User: I have a nanobody designed against a DUF2703 domain-containing protein from a Calditrichota bacterium. How does it sit?

Target: MNVELYYFEGCPSYIETEENLKMTLAELGLTEKYKMIEVSNSEDAIAKKFLGSPTIKINGIDLEHKDGNYVFGCRVYTIDGKMQGTPSIEFIKKNLKSFL

Starting design: QVQLQESGGGLVQPGGSLRLSCAASGDNLDIFASGWYRQAPGHQRELVAVKANFRSAEYTESVKGRFTISRDNARKMVYLQMNSLKPEDTAVYYCNAAITTPRDGVHSVGTYWGQGTQVTVSS

A model of the two together, with the target as the first chain:
């Protein structure tokens, strides 16, 4: 399983997202490796199919299976009907299971 | 290879204090979660304390207010300060840590255990 976290430093939610990702990987006992991939500008965001910071991809596929609206900016997640910039451990774990 | 080594165990009277230490050895490592577990003879290993980044420390009920988990990431050390010790705290104490090691742009995640240190609380 190839796990990647795409980010932009201007959107700091990736810091806590990486921690949540690490905890999820450790708890599930799955692939114990991931890559951090910085997105540098709007052209790079299009090239990397970046849906905003942070974006988690499993085998090149967005964790939520979303596509389109490639943007050099911040991503918002809807979790239990609330908008937030950081996907939780439970959110990552739930969506990650669909790739197993 | 990442290794954890506990120290600071020993014999202490009821009401006394001990500070357990756990040293993580290995190149280029980062501890992102740590914990202490204990096992008394004839019992299952039980959680004592756990601390992950961005989360409050959590303790088993019997040690709340008496034990404090802490970590020094620069020195790659995990600690357990044990105060007001009771005979029922007698056990082998094990350090546990979740650790990230970067290699060639890839971050490896692993969970590791120490070998244990004996704590004995007796008059």
């Amino acid at each position: 399983m190839n796990v990647e976290l795409y980010y932009f430093e201007g959107c700091p939610s990736y810091i806590e997202t990486e921690e949540n990702l690490k905890m999820t990987l450790a708890e599930l006992g799955l692939t114990e490796k991931y890559k951090m991939i910085e997105v540098s500008n709007s052209e790079d965001a299009i090239a990397k199919k970046f849906l905003g910071s942070p974006t988690i991809k499993i085998n090149g596929i967005d964790l939520e299976h979303k596509d389109g609206n490639y943007v050099f900016g911040c991503r918002v997640y809807t979790i239990d009907g609330k908008m937030q910039g950081t996907p939780s451990i439970e959110f990552i774990k739930k969506n990650l299971k669909s790739f197993l | 290879q990442v290794q954890l080594q506990e120290s600071g165990g020993g014999l202490v009277q009821p009401g006394g204090s001990l500070r357990l230490s756990c040293a993580a050895s290995g190149d280029n490592l980062d501890i992102f979660a740590s914990g202490w577990y204990r096992q008394a003879p004839g019992h299952q290993r039980e959680l004592v304390a756990v601390k992950a980044n961005f989360r409050s420390a959590e303790y088993t009920e019997s040690v709340k207010g008496r034990f404090t988990i802490s970590r020094d990431n620069a020195r790659k050390m995990v600690y357990l300060q044990m105060n007001s010790l009771k005979p029922e705290d007698t056990a082998v104490y094990y350090c546990n840590a979740a650790i990230t090691t970067p290699r060639d742009g890839v971050h490896s995640v692993g969970t590791y255990w120490g070998q244990g240190t004996q704590v004995t609380v007796s008059s």

Expert: All structures and binding effects here are computed, not measured. Numbering runs sequentially along each chain, without an antibody scheme.

CDR1 and CDR2 cover a target helix. The binder's F32 lies against target K22 and M23, A52 meets M23, N53 hydrogen-bonds to E19, and F54 rests on I15, E16 and E19.

CDR3 follows a target strand. The binder's H107 and V109 form backbone hydrogen bonds with target Y34 and E32 respectively, V106 lies across K33 and K35, and T100 reaches back to K22.

User: What happens in the first round, with F32Y/N53G in the binder?

Expert: It is predicted to bind much worse, and no reliable placement emerges. Tyrosine adds a hydroxyl near target K22 and M23, while glycine removes the side chain that bonds to E19. Either could be responsible, and the starting sequence remains the working design.

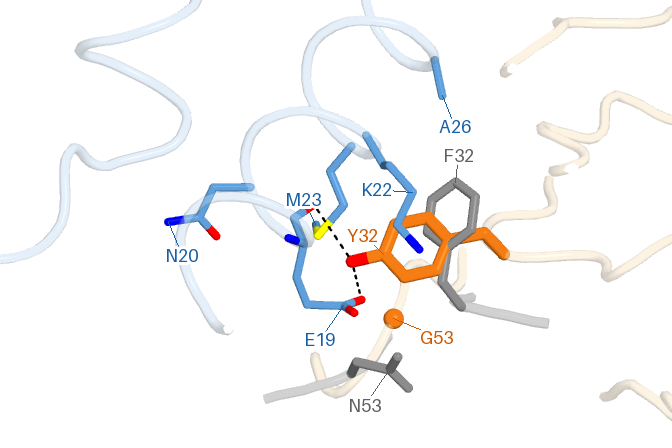
F32Y/N53G near target E19, K22 and M23, with old side chains gray, new ones orange and target residues blue. The close-ups each come from a single predicted structure, whose polar contacts are dashed; the text goes by what most predictions agree on, which may be fewer bonds.

User: And F32V/V106W?

Expert: The modelled interaction gets much weaker, so both are dropped. V32 still meets target K22 and M23, and W106 adds Y34 to its contacts with K33 and K35. Those contacts don't explain the loss, though valine may cover the helix less fully than a ring.

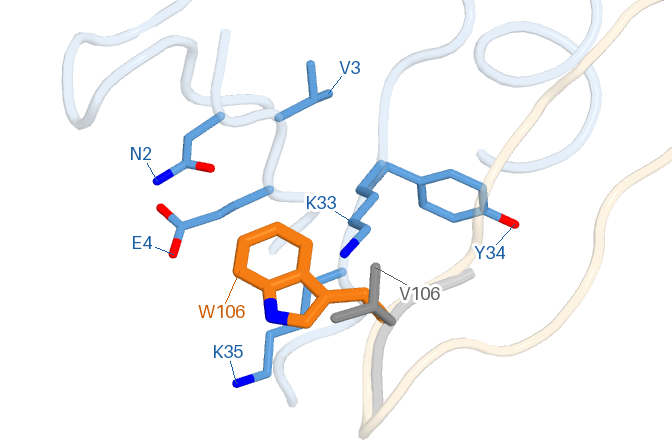
V106W beside target K33, Y34 and K35.

User: What about A98G/H107Y, both in CDR3?

Expert: This pair is predicted to bind better and becomes the working design. Y107 keeps the backbone bond to target Y34, and its larger ring also reaches M36. Position 98 has no steady target contact before or after, so glycine might act through loop shape. The credit can't be divided.

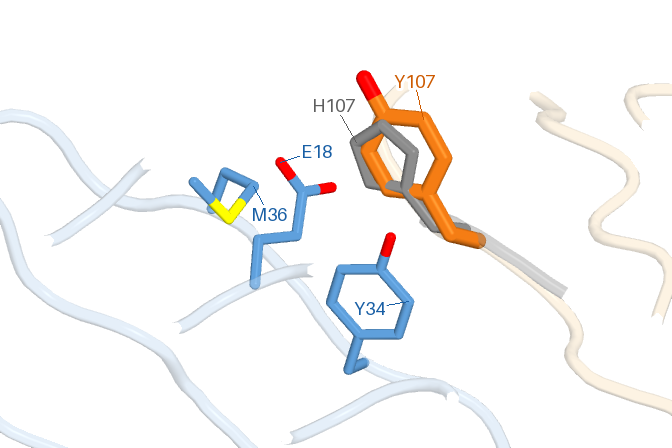
H107Y with target E18, Y34 and M36.

User: Next is F54M/Y107H.

Expert: The modelled interaction gets stronger, and both edits carry forward. M54 meets target I15, E16 and E19 as phenylalanine did, perhaps fitting them more closely with its flexible chain. Restoring H107 gives up the target M36 contact, so that contact is evidently dispensable. The working design is now the start plus F54M/A98G.

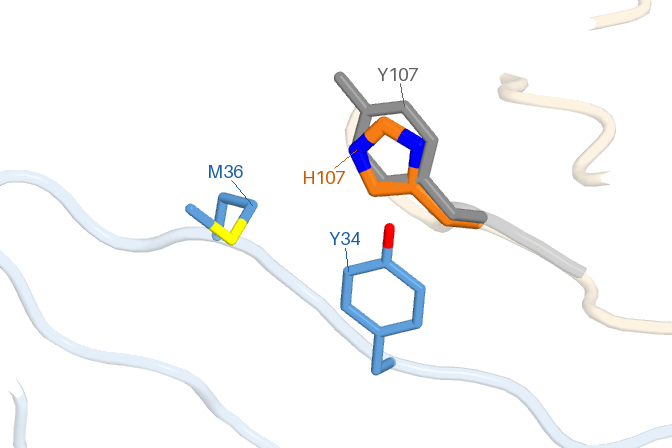
Y107H next to target Y34 and M36.

User: How does F32M/A33V fare in CDR1?

Expert: It is predicted to bind much worse, with no dependable docking, and is set aside. In the working design, F32 spans target K22, M23 and A26, while A33 just grazes M23. Losing the flat ring or crowding its neighbor with a branched side chain could spoil that fit.

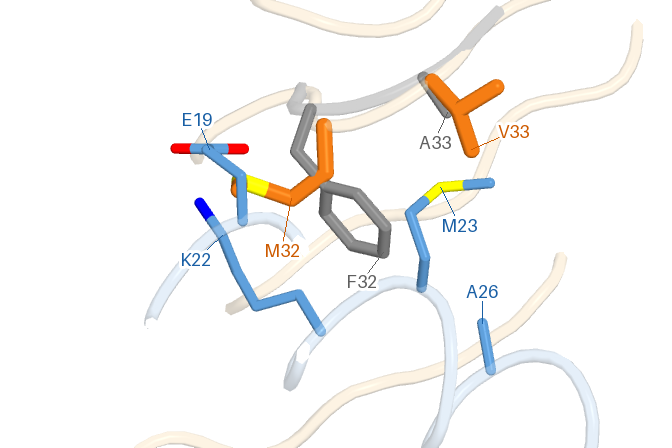
F32M/A33V laid onto the earlier pose, by target K22, M23 and A26.

User: Suppose we make T100Q/V106D.

Expert: The modelled interaction becomes much weaker, so neither stays. Yet Q100 gains hydrogen bonds to target K22 and Y34, and D106 forms a salt bridge with K35. The binder's R103 also comes close to target K33, a like charge. That repulsion, or the cost of stripping water from the new polar groups, may outweigh the gains.

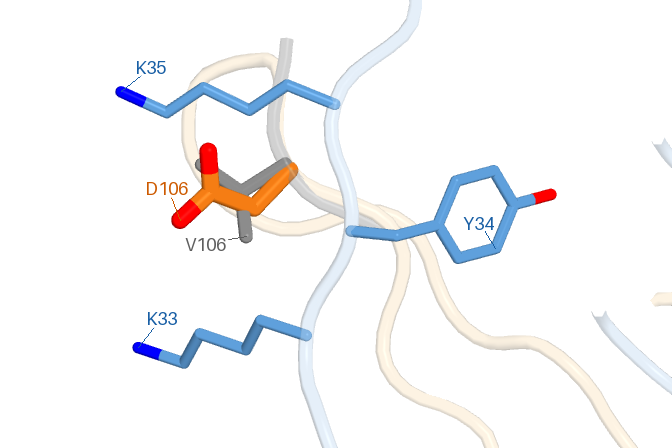
V106D alongside target K33, Y34 and K35.

User: What does G105D/V109Y do?

Expert: It is predicted to bind much worse, leaving the working design unchanged, and the complex has no trustworthy arrangement. G105 only skims target Y34, K35 and M36, whereas V109 nestles among L25, A26 and Y34. Tyrosine may be too large there, but aspartate's effect can't be separated out.

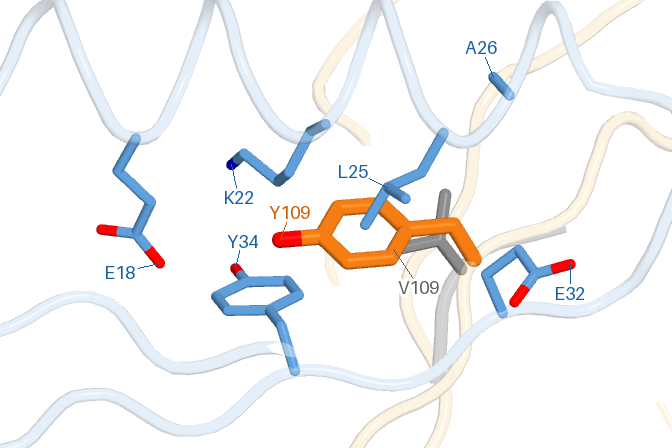
V109Y laid onto the earlier pose, among target L25, A26, E32 and Y34.

User: And N53Y/V109Y?

Expert: Again the modelled interaction gets much weaker, with no clear placement, and the pair is discarded. Y53 replaces the amide that bonds to target E19. V109Y is common to this round and the previous one, which adds to the suspicion of crowding without proving it.

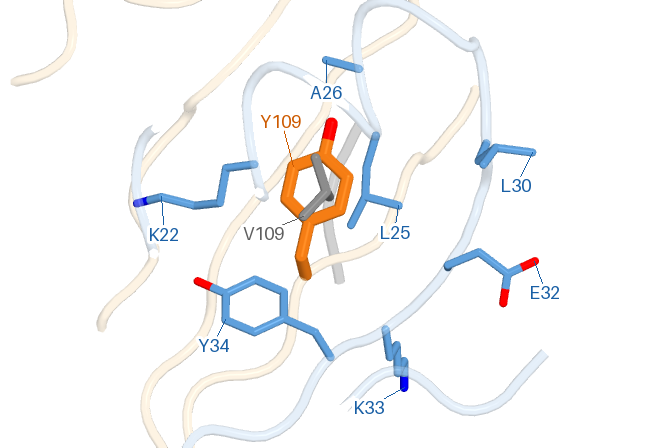
V109Y near target K22, L25, A26 and Y34.

User: How about M54F/G98L?

Expert: That variant is predicted to bind worse, so M54 and G98 stay. F54 touches the same target residues as methionine. L98 newly reaches target M23 and A26, but the binder's F32 loses A26, A52 loses M23, and V109 shifts from L25 to K22. Leucine seems to displace its neighbors, though the returning phenylalanine may contribute.

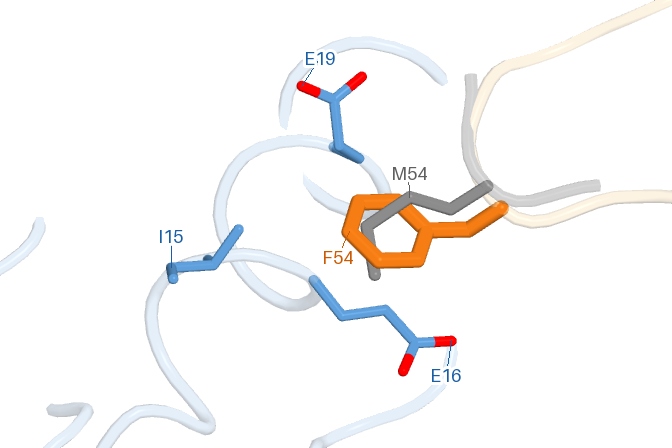
M54F against target I15, E16 and E19.

User: What comes of F32Y/T100S?

Expert: The modelled interaction gets much weaker, and neither edit is kept. Y32 holds target K22 and M23 but loses A26. S100, lacking threonine's methyl, only brushes target K22 and Y34, and the binder's V109 slips from L25 and A26 toward K22. The nonpolar fit around the helix appears to loosen.

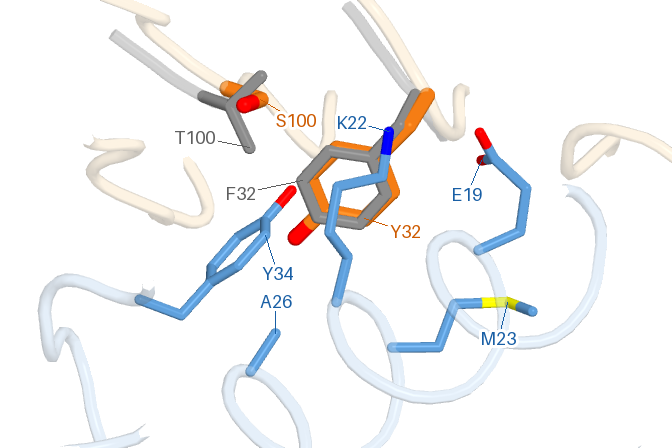
F32Y/T100S with target K22, M23, A26 and Y34.

User: Then F32S/V109L?

Expert: Predicted binding is much worse and the binder's position is uncertain, so the working design stands. Serine removes the ring covering target K22, M23 and A26. Leucine branches farther from the backbone than valine, which might disturb the bond to target E32.

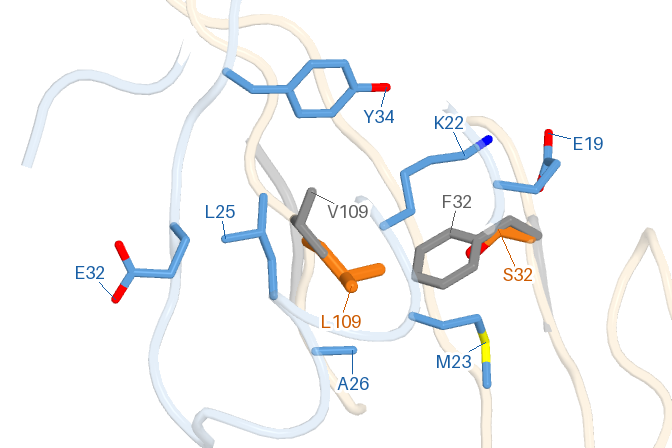
F32S/V109L laid onto the earlier pose, near target K22, M23, A26 and E32.

User: What about H107Y/T111Q?

Expert: This is predicted to bind much worse, yields no credible complex, and is dropped. H107 lies against target Y34, and T111 is at the fringe near A26. Since Y107 was part of an earlier gain, glutamine is the likelier cause, although position 54 has changed since then.

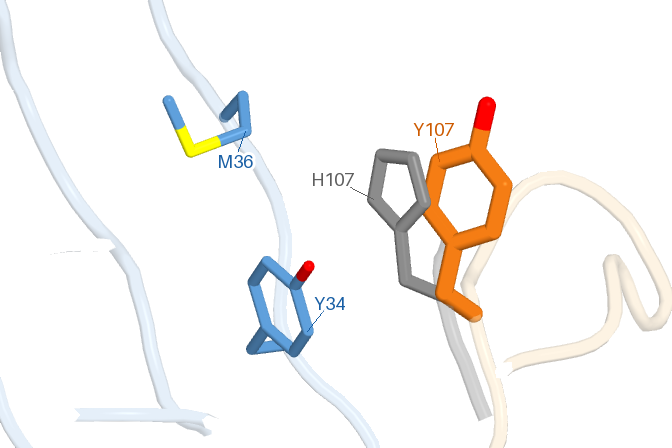
H107Y laid onto the earlier pose, beside target Y34 and M36.

User: And R55N/G105F?

Expert: The modelled interaction becomes much weaker, without a settled placement, so both are left behind. R55 only lightly touches target N20 and I89, and G105 skims the strand around M36, so the old contacts explain little. A bulky ring might distort the CDR3 loop.

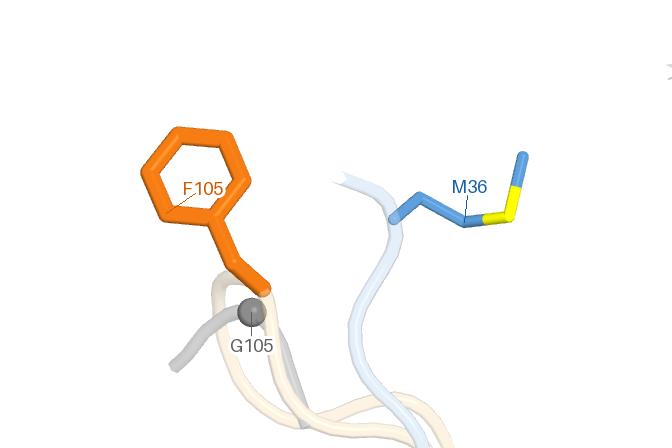
G105F by target M36.

User: How does G105D/V109I do?

Expert: It is predicted to bind better and becomes the working design. D105 adds a backbone hydrogen bond to target M36, extending the pairing along the strand. I109 keeps the backbone bond to target E32 and the Y34 contact, trading L25 and A26 for K22 and E32. The binder's T100 now meets target Y34, and H107 gains a further hydrogen bond to Y34 and contact with M36.

Neither edit is isolated, but G105D's earlier poor result now looks more attributable to its partner, V109Y. Isoleucine keeps valine's branching next to the backbone, which suits an extended strand.

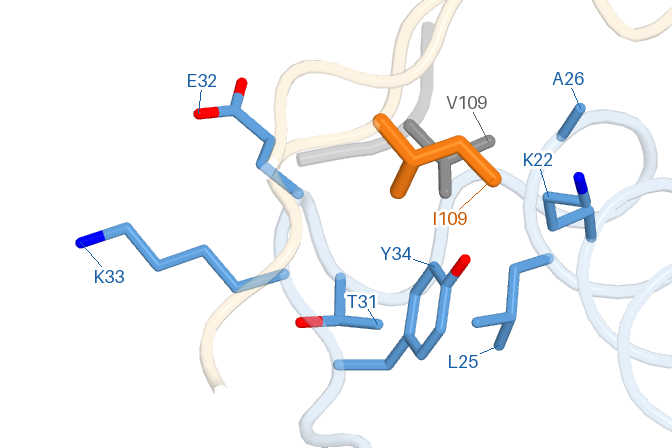
V109I among target K22, L25, A26, E32 and Y34.

User: What happens with T100W/V106Y?

Expert: The modelled interaction gets much weaker, and the pair is not kept. W100 hydrogen-bonds to target Y34, but Y106 loses K35. D105's backbone bond to target M36 disappears, as does H107's added bond to Y34. The larger rings may pry the loop from the strand.

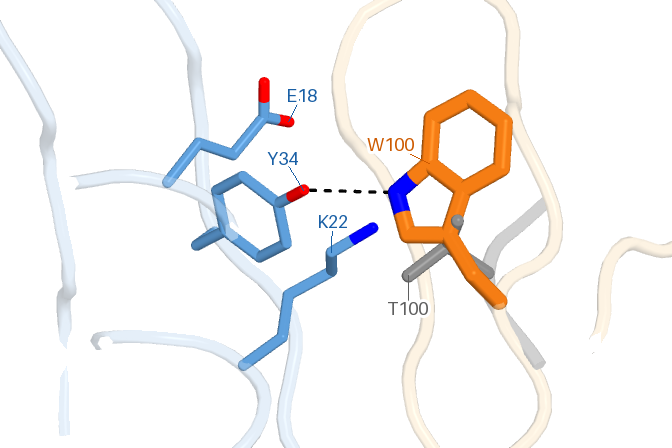
T100W near target E18, K22 and Y34.

User: And M54L/T111K?

Expert: It is predicted to bind much worse, with no reliable docking, so the working design holds. Branched leucine may fit target E16 and E19 less well than methionine. Lysine, like glutamine earlier, puts a long side chain at 111, near target A26. The contacts can't say which matters.

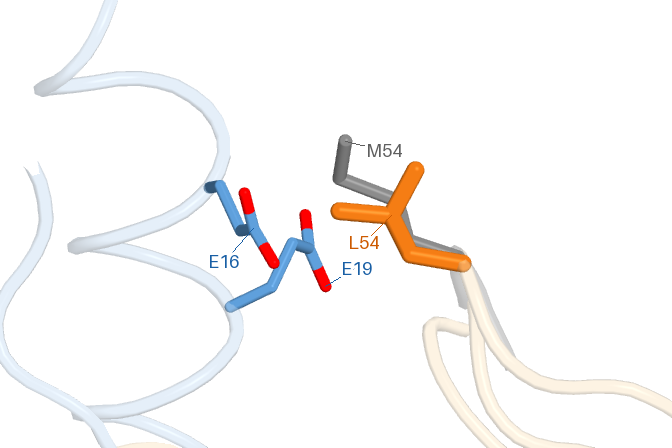
M54L laid onto the earlier pose, next to target E16 and E19.

User: Which design comes out best, and what does this target want?

Expert: The best carries F54M/A98G/G105D/V109I. It has a confidently modelled interface and is predicted to bind much better than the start.

Final design: QVQLQESGGGLVQPGGSLRLSCAASGDNLDIFASGWYRQAPGHQRELVAVKANMRSAEYTESVKGRFTISRDNARKMVYLQMNSLKPEDTAVYYCNAGITTPRDDVHSIGTYWGQGTQVTVSS

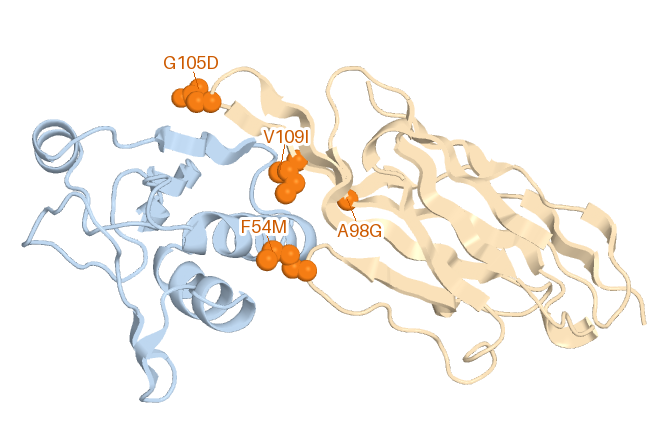
The final complex, with the target pale blue, the binder pale orange and side chains that differ from the start as orange spheres.

On the target helix, the predictions favor the binder's F32 over K22, M23 and A26, small A52 against M23, and flexible M54 across E16 and E19. N53 and R55 supply hydrogen bonds to target E19 and N20. Every variant replacing F32 is predicted to bind much worse, though each carries a second edit.

Along the target strand, they favor backbone pairing of the binder's D105, H107 and I109 with M36, Y34 and E32 respectively. Compact, branched side chains suit binder positions 100, 106 and 109, and a small one suits 98.

With the same caution about paired edits, the predictions argue against large rings at 100, 105, 106 or 109 and long side chains at 111. They also give little reason to add side-chain hydrogen bonds or salt bridges at the expense of the existing fit.